# Shaping a minibinder against ribonuclease H

Our target is bacterial ribonuclease H: MGDQRVVEIYTDGACSGNPGPGGWGALLRYGRHERELYGGESSPTTNNRMELMAPIKALETLSRPSVVQLYTDSSYVRNGITQWLPRWKANGWQTSAKQPVKNADLWQRLEAAATPHEVEWHWVKGHAGHPDNERADQLAVRGCQEAKG

We start from this minibinder: SREERIRRVEREIRRELVALEREVRDEILKEEIREIIRAIDAEDPDPKRIQMKLADLIDMLENSDDLPPEEVRRVVRPLKRLDRALRRLIREQ

This is the structural model for those sequences.
């Protein structure tokens, strides 16, 4: 009967051009407490990399093992979590064409960040009508704008 | 006109995606393809949004094992050309 923390995490990525400058945002909620995170990348990046960075950063900020409800609208993240990661771990991080997996660095980082926790992923369709996802989008846009200068 | 050239590229993208949607078996990939087609078919299409989603899809296809490697190369090559064309037209003011 320990203190099982349930943390809600809402994530989004943004990019000014794809590739282009990018940003990521996350809203973390535990009870009545909220924490906003965001960052940017001034060097050309991709939207998919920013969609990965948001959950990575949010999970890395957690100070202890938690139960996490993690929300994203990224089909790229969805495919990786539900289909690609199990296969890549078994085959040494290569595609069926024996090419290096794109963004393997961030996929490995995401898996490492998630390992201490019990993460339940929620695949949302866009962020319209979802205030928490809209806040995560606004944070990602802010990160992208600040990275552009 | 630049707008006419953008619409022409978008129509070519649409044609490639319609064919691709039929070949792909992964439901997540199918839905992503359908979203781009819907964005092209919208009353007021947004070329920047279409381009962003197309580039995302190309990365998804290259990481996916849904199609054999030879088929991935065949499908991705024209999409990359169209993506570059659309990016160029978007940058032209």
């Amino acid at each position: 009967m320990g203190d099982q923390r349930v943390v809600e995490i809402y994530t989004d990525g943004a990019c000014s051009g794809n590739p282009g400058p990018g940003g990521w945002g996350a809203l973390l909620r535990y009870g009545r407490h909220e924490r906003e995170l965001y960052g940017g990348e001034s060097s050309p990046t991709t939207n998919n990399r920013m969609e990965l960075m948001a959950p990575i950063k949010a999970l890395e900020t957690l100070s202890r093992p938690s139960v996490v409800q993690l929300y994203t609208d990224s089909s790229y993240v969805r495919n990786g979590i539900t289909q690609w990661l199990p296969r890549w771990k078994a085959n040494g991080w290569q595609t069926s064409a024996k090419q290096p997996v794109k963004n393997a660095d961030l996929w490995q980082r995401l898996e490492a960040a998630a390992t201490p926790h019990e993460v339940e992923w929620h695949w949302v369709k866009g962020h319209a009508g979802h205030p928490d996802n809209e806040r995560a989008d606004q944070l990602a846009v802010r990160g992208c704008q600040e990275a552009k200068g | 006109s630049r707008e006419e050239r953008i619409r022409r590229v978008e129509r070519e993208i649409r044609r490639e995606l319609v064919a691709l949607e039929r070949e792909v078996r992964d439901e997540i990939l199918k839905e992503e393809i359908r979203e781009i087609i819907r964005a092209i078919d919208a009353e007021d299409p947004d070329p920047k949004r279409i381009q962003m989603k197309l580039a995302d899809l190309i990365d998804m296809l290259e990481n996916s094992d849904d199609l054999p490697p030879e088929e991935v190369r065949r499908v991705v090559r024209p999409l990359k050309r169209l993506d570059r064309a659309l990016r160029r037209l978007i940058r032209e003011q």

Every structure and outcome here is computed rather than measured, with each effect resting on a score for the predicted interface.

## The third helix and the flanking loops

Our first step makes Asp59→Gly and Met60→Phe in the binder's third helix, and computed binding goes down sharply. Originally, Asp59 forms a salt bridge with target Lys102, while Met60 nestles among target Ser75, Tyr76, Asn79 and Trp84. The variant cannot be placed reliably, so we can only suspect that glycine loosens the helix or the rigid ring fits poorly.

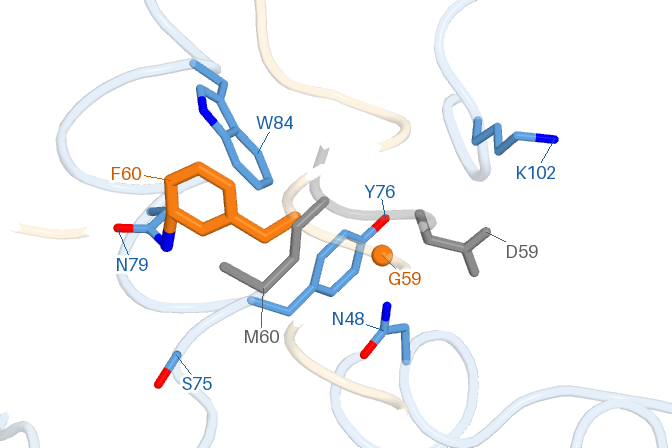
Asp59→Gly and Met60→Phe near target Tyr76, Trp84 and Lys102, with old side chains gray, new ones orange and target residues blue. Here and below, any dashes link polar atoms that lie close in one sampled model; the discussion ignores those that don't recur across predictions.

Next come Asp26→Thr, in a binder loop, and Gln51→Thr, in the third helix. The pair is far inferior by the score. Asp26 loses its hydrogen bonds to target Asn79 and Gln83, and Gln51 its bond to the backbone of target Asn18. Neither threonine finds a lasting partner, perhaps for lack of reach.

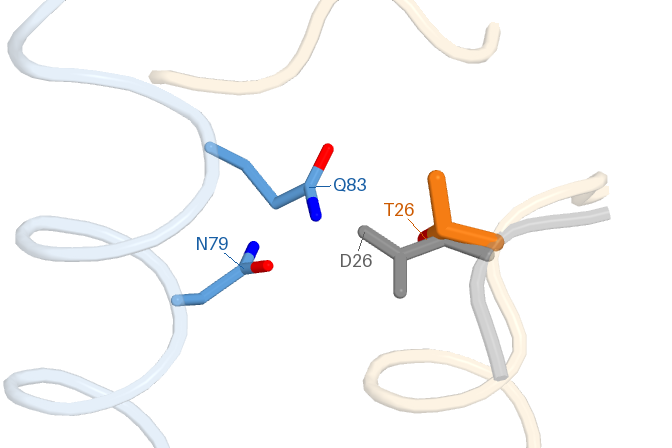
Asp26→Thr beside target Asn79 and Gln83.

Met52→Leu with Asp56→Gly, both in the third helix, is predicted to diminish binding. Leucine still rests against target Asn47 but gives up methionine's packing with Cys15 and Asn18. Glycine removes aspartate's hydrogen bonds to target Asn18 and Asn47, plausibly leaving those amides short of partners.

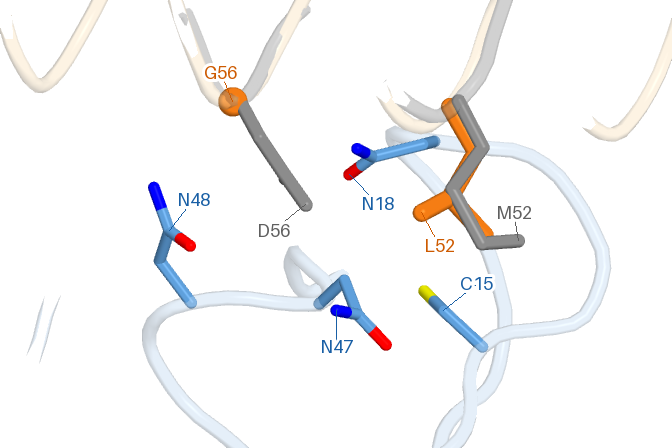
Met52→Leu and Asp56→Gly among target Cys15, Asn18, Asn47 and Asn48.

Now take Gln51→Arg, Asp65→Trp in the loop after the third helix, and Pro69→Leu in the fourth. Together they are expected to hurt badly. Arg51 still bonds to the target backbone, and Leu69 still meets target Ala97. Tryptophan, however, trades a salt bridge with target Arg87 and hydrogen bonds with Ser96 for packing, which may be the costly exchange.

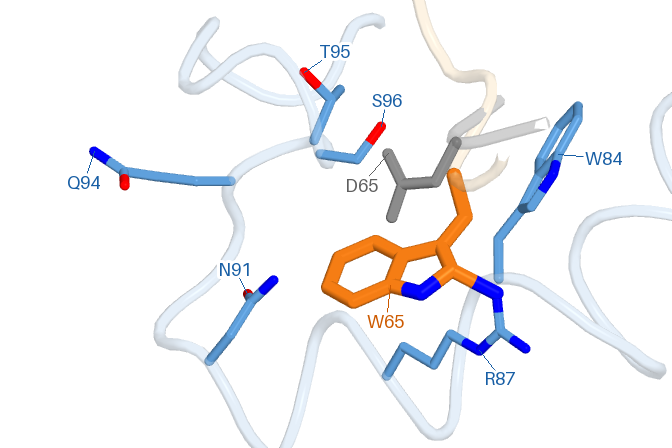
Asp65→Trp with target Arg87, Asn91, Thr95 and Ser96.

Back in the third helix, Asp59→Glu is predicted to boost binding, and this design becomes the current lead. The salt bridge to target Lys102 gives way to a hydrogen bond with target Asn48. The charge is unchanged, so the extra methylene probably lets the carboxylate reach a better partner.

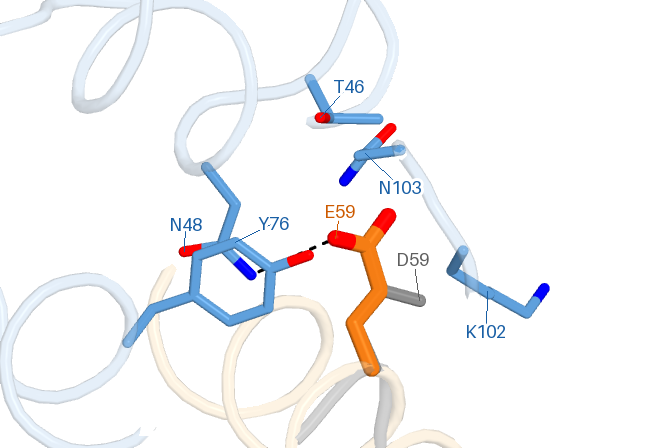
Asp59→Glu near target Asn48, Lys102 and Asn103.

## The second helix and the target's tryptophan patch

With Glu32→Leu in the binder's second helix, computed binding goes down. Glutamate hydrogen-bonds to target Ser75, whereas leucine merely grazes it. That serine appears to prefer a polar partner.

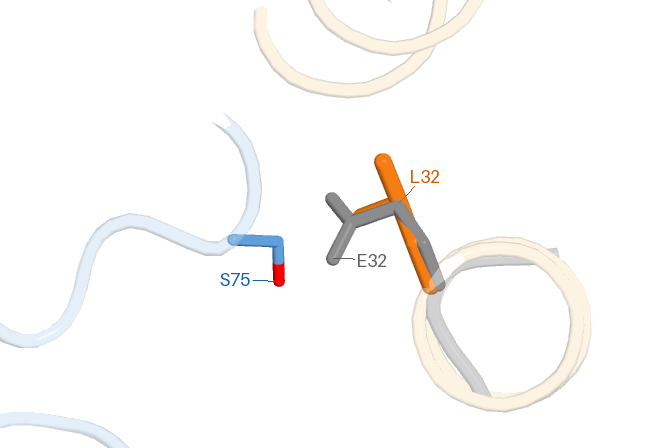
Glu32→Leu beside target Ser75.

Leu29→Pro in the second helix and Asn63→Pro in the third are computed to be highly unfavorable. Leu29 only brushes target Asn79, but Asn63 lies against target Trp84 and Trp88 and bonds to Tyr76 and the Lys102 backbone. The variant has no trustworthy docked structure. Proline lacks the amide hydrogen a helix relies on, so distortion is a likely cause.

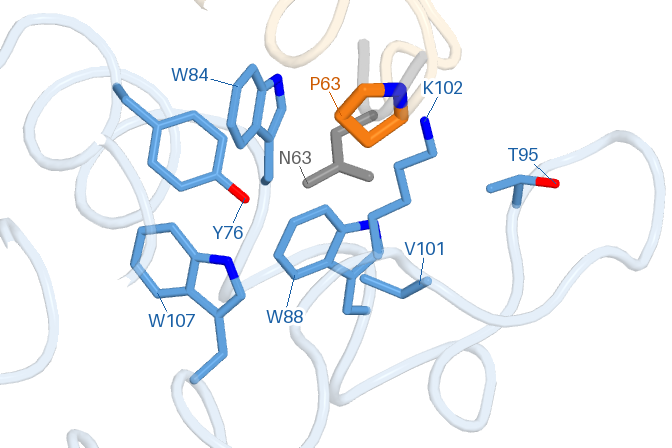
Asn63→Pro among target Tyr76, Trp84, Trp88 and Lys102.

The next step pairs Glu31→Ile, in the second helix, with Pro69→Lys, and is far inferior by the score. Isoleucine forfeits a salt bridge to target Lys125, while lysine keeps proline's contact with target Ala97. The lost charge pair may matter, as may proline's shaping of the backbone.

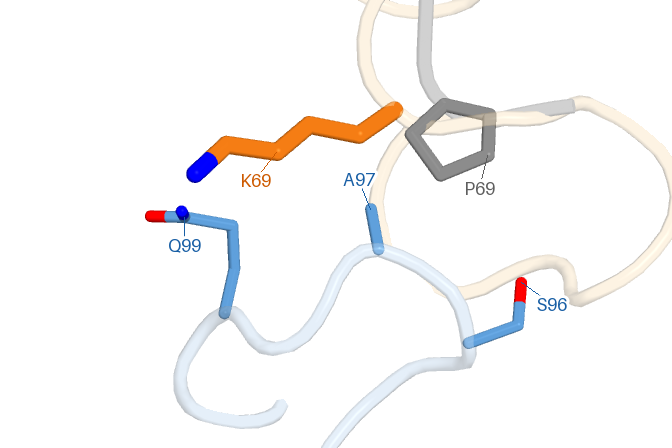
Pro69→Lys near target Ser96, Ala97 and Gln99.

What about Ile28→Leu in the second helix with Ala55→Asn in the third? They are expected to hurt. Leucine keeps target Arg78 and Asn79 but shifts from Ser75 to Gln83, and binder Asp26 loses its bond to Asn79. Asn55 adds a hydrogen bond to target Asn18, so a new bond is no guarantee of a gain.

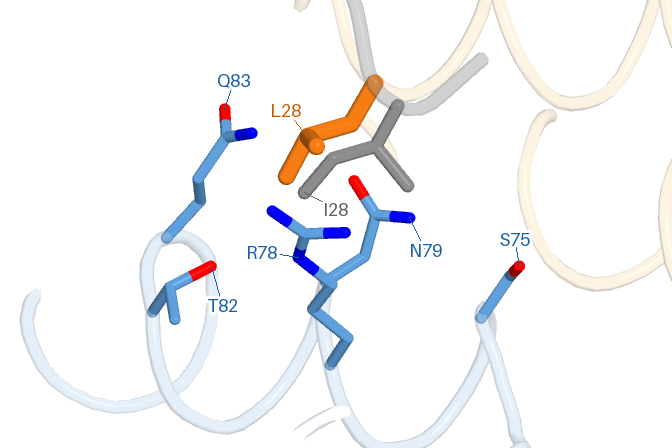
Ile28→Leu with target Ser75, Arg78, Asn79 and Gln83.

Ser64→Leu, in the loop after the third helix, is computed to be unfavorable. Serine skims target Trp84 and leucine skims target Ser96, so the contacts explain little.

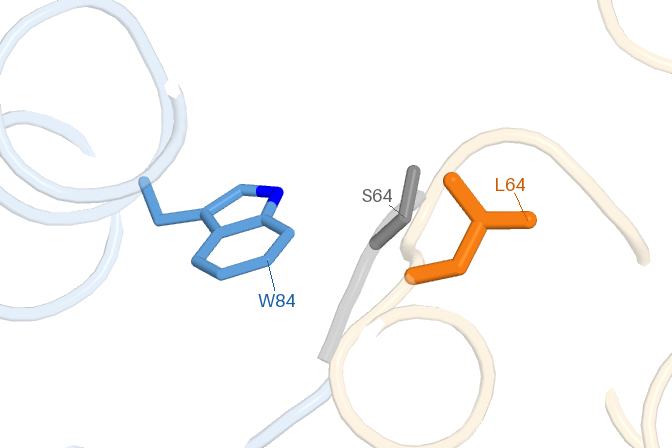
Ser64→Leu beside target Trp84.

When we make Ala55→Glu alone, computed binding goes down. Both residues sit against target Asn18, and no lost contact accounts for the drop. Given the earlier asparagine, this spot may disfavor polar side chains.

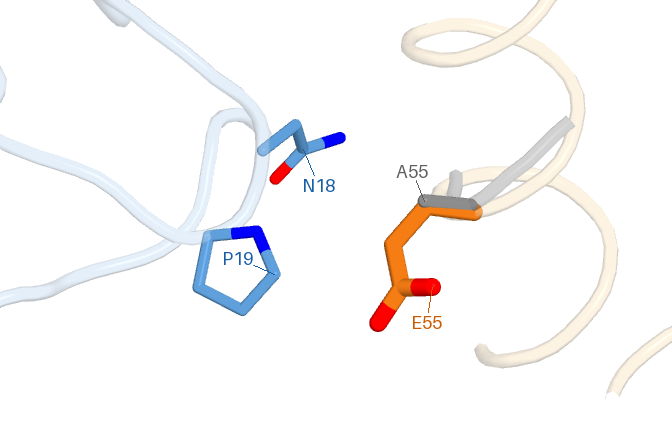
Ala55→Glu near target Asn18 and Pro19.

Asp26→His, Ile28→Asp and Asp65→Ser are together predicted to diminish binding greatly. Histidine bonds to target Gln83 instead of Asn79. Asp28 gains a salt bridge with target Arg78 but surrenders isoleucine's packing. Ser65 hydrogen-bonds to target Arg87, without the former salt bridge or bonds to Ser96. Any of these losses could contribute.

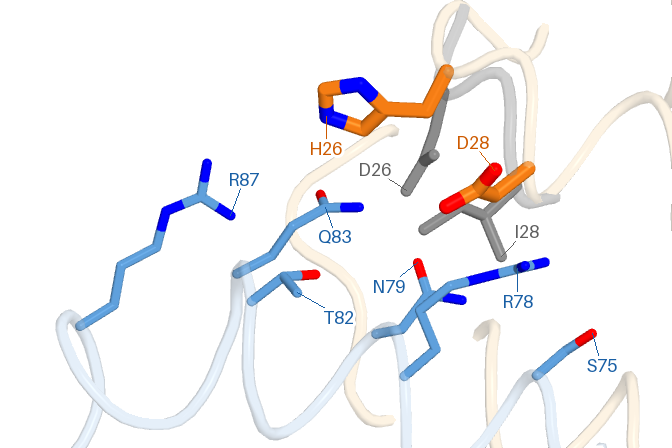
Ile28→Asp and Asp26→His with target Ser75, Arg78, Asn79 and Gln83.

On its own, Asn63→Gly is computed to be strongly unfavorable. The hydrogen bonds to target Tyr76 and Lys102 vanish, along with nearly all contact with Trp84 and Trp88. Glycine may also weaken the helix, and this step cannot separate those causes.

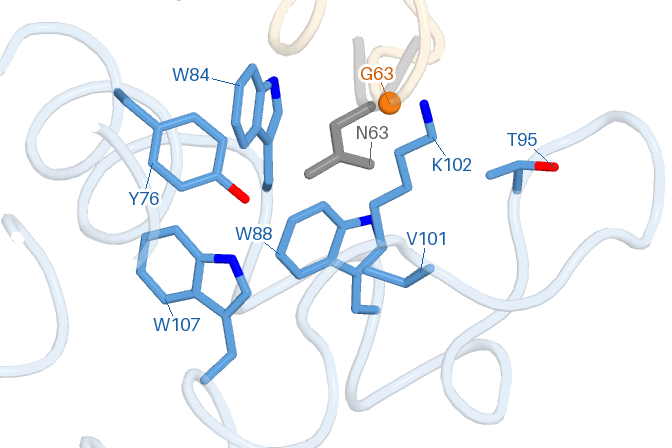
Asn63→Gly among target Tyr76, Trp84, Trp88 and Lys102.

## The third and fourth helices around target Asn18

Met52→Thr with Ser64→Gly is superior by the score, and both join Glu59 in the current lead. Threonine preserves the packing with target Asn18 and Asn47, glycine hardly meets the target, and a few contacts elsewhere disappear. The contacts leave the gain unexplained, though glycine might relax the loop.

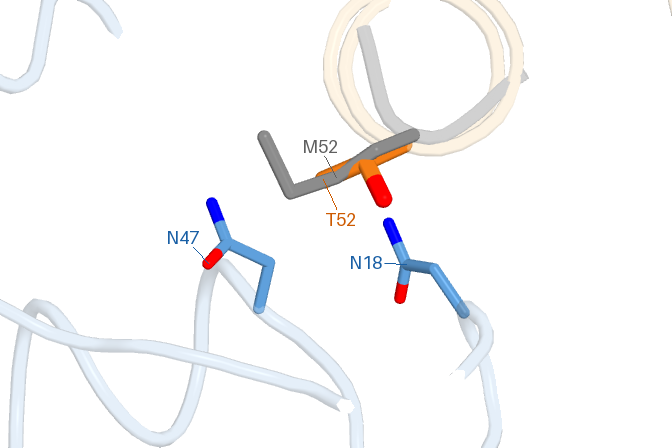
Met52→Thr beside target Asn18 and Asn47.

In the binder's fourth helix, Arg87→Lys leaves computed binding about level and is not kept. Packing against target Pro19 is replaced by a bond to its backbone and contact with Gly17, apparently an even trade.

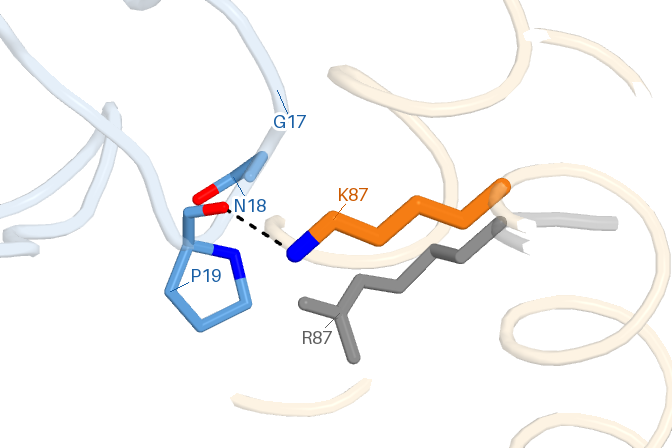
Binder Arg87→Lys near target Gly17, Asn18 and Pro19.

In the same helix, Asp83→His with Arg87→Tyr is expected to make little difference, so the current lead stands. Tyrosine makes the same contacts as that lysine, and histidine turns a glancing contact with target Asn18 into a bond to its backbone. This edge seems tolerant.

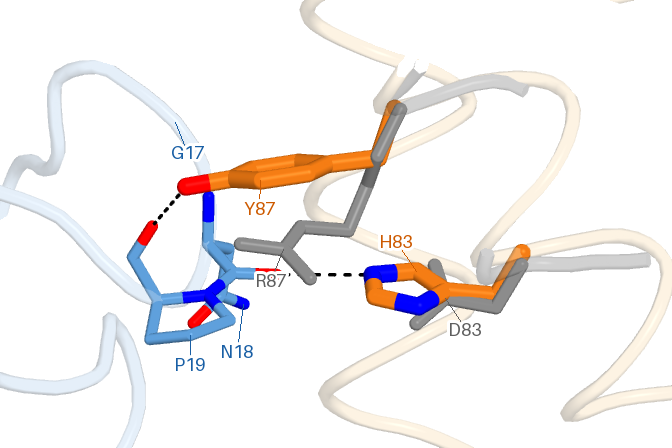
Binder Arg87→Tyr and Asp83→His near target Gly17, Asn18 and Pro19.

## Along the third helix

With Thr52→Ile, Ala55→Val and Asn63→Ala, computed binding goes up, and all three enter the current lead. Ile52 retains target Asn18 and Asn47, and Val55 retains Asn18, each offering more nonpolar surface. Ala63 loses asparagine's hydrogen bonds yet stays against target Trp84 and Trp88. We cannot credit one substitution, but glycine's problem at 63 now looks more like lost packing or helix stability than lost hydrogen bonds.

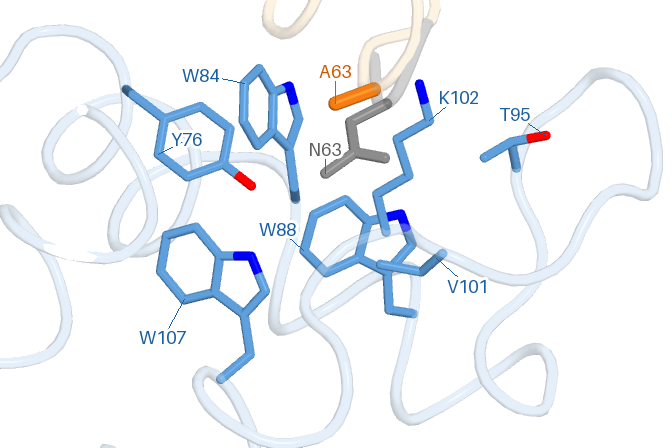
Asn63→Ala among target Tyr76, Trp84, Trp88 and Lys102.

Asp56→Glu with Glu62→Ile is predicted to diminish binding. The longer acid leaves target Asn18 and Asn47 to bond with the backbone of Ser75 and Tyr76, and binder Ile52 and Val55 each lose a contact with Asn18. Ile62 drops the salt bridge to target Lys102. The lengthening that suits position 59 may misplace the carboxylate here.

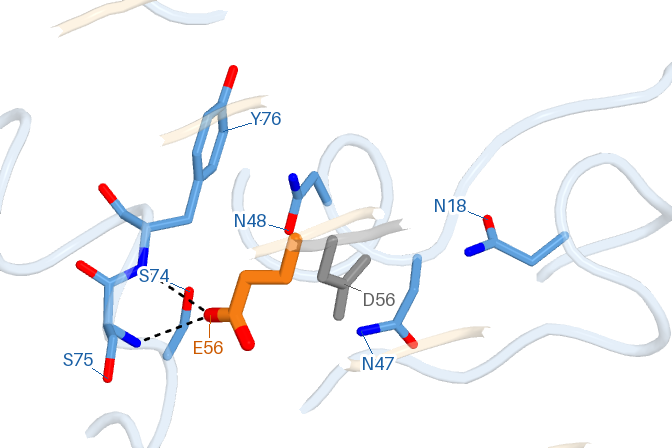
Asp56→Glu with target Asn18, Asn47, Asn48, Ser75 and Tyr76.

## The whole interface

Our best design carries Met52→Ile, Ala55→Val, Asp59→Glu, Asn63→Ala and Ser64→Gly. It is far superior to the start by the score, and its interface is predicted with confidence.

Here is its sequence: SREERIRRVEREIRRELVALEREVRDEILKEEIREIIRAIDAEDPDPKRIQIKLVDLIEMLEAGDDLPPEEVRRVVRPLKRLDRALRRLIREQ

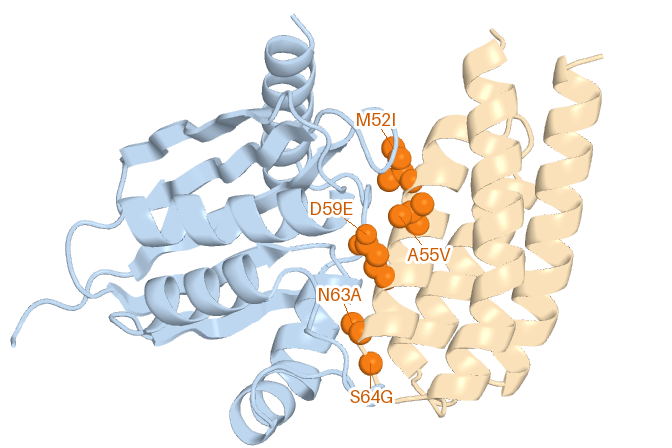
The final complex, with the target pale blue, the binder pale orange and side chains that differ from the start as orange spheres.

So what does this target want? The predictions favor a third helix with Asp56 and Glu59 bonding to the target's Asn18, Asn47 and Asn48, beside nonpolar Ile52 and Val55. Farther along, binder Met60 and a small, helix-friendly Ala63 cover the target's aromatic patch, followed by glycine in the loop.

Around that core, they favor keeping Ile28 for packing, Gln51 for the target's Asn18 backbone, and well-placed acids: Asp26 for target Asn79 and Gln83, Glu32 for Ser75, Glu62 for Lys102, and Asp65 for Arg87. Many of these preferences come from combined substitutions and remain tentative, while binder positions 83 and 87 appear to allow variety.

The predictions argue against glycine or proline within the contacting helices, polar side chains at 55, leucine at 64, and replacing a paired acid with a hydrophobic residue.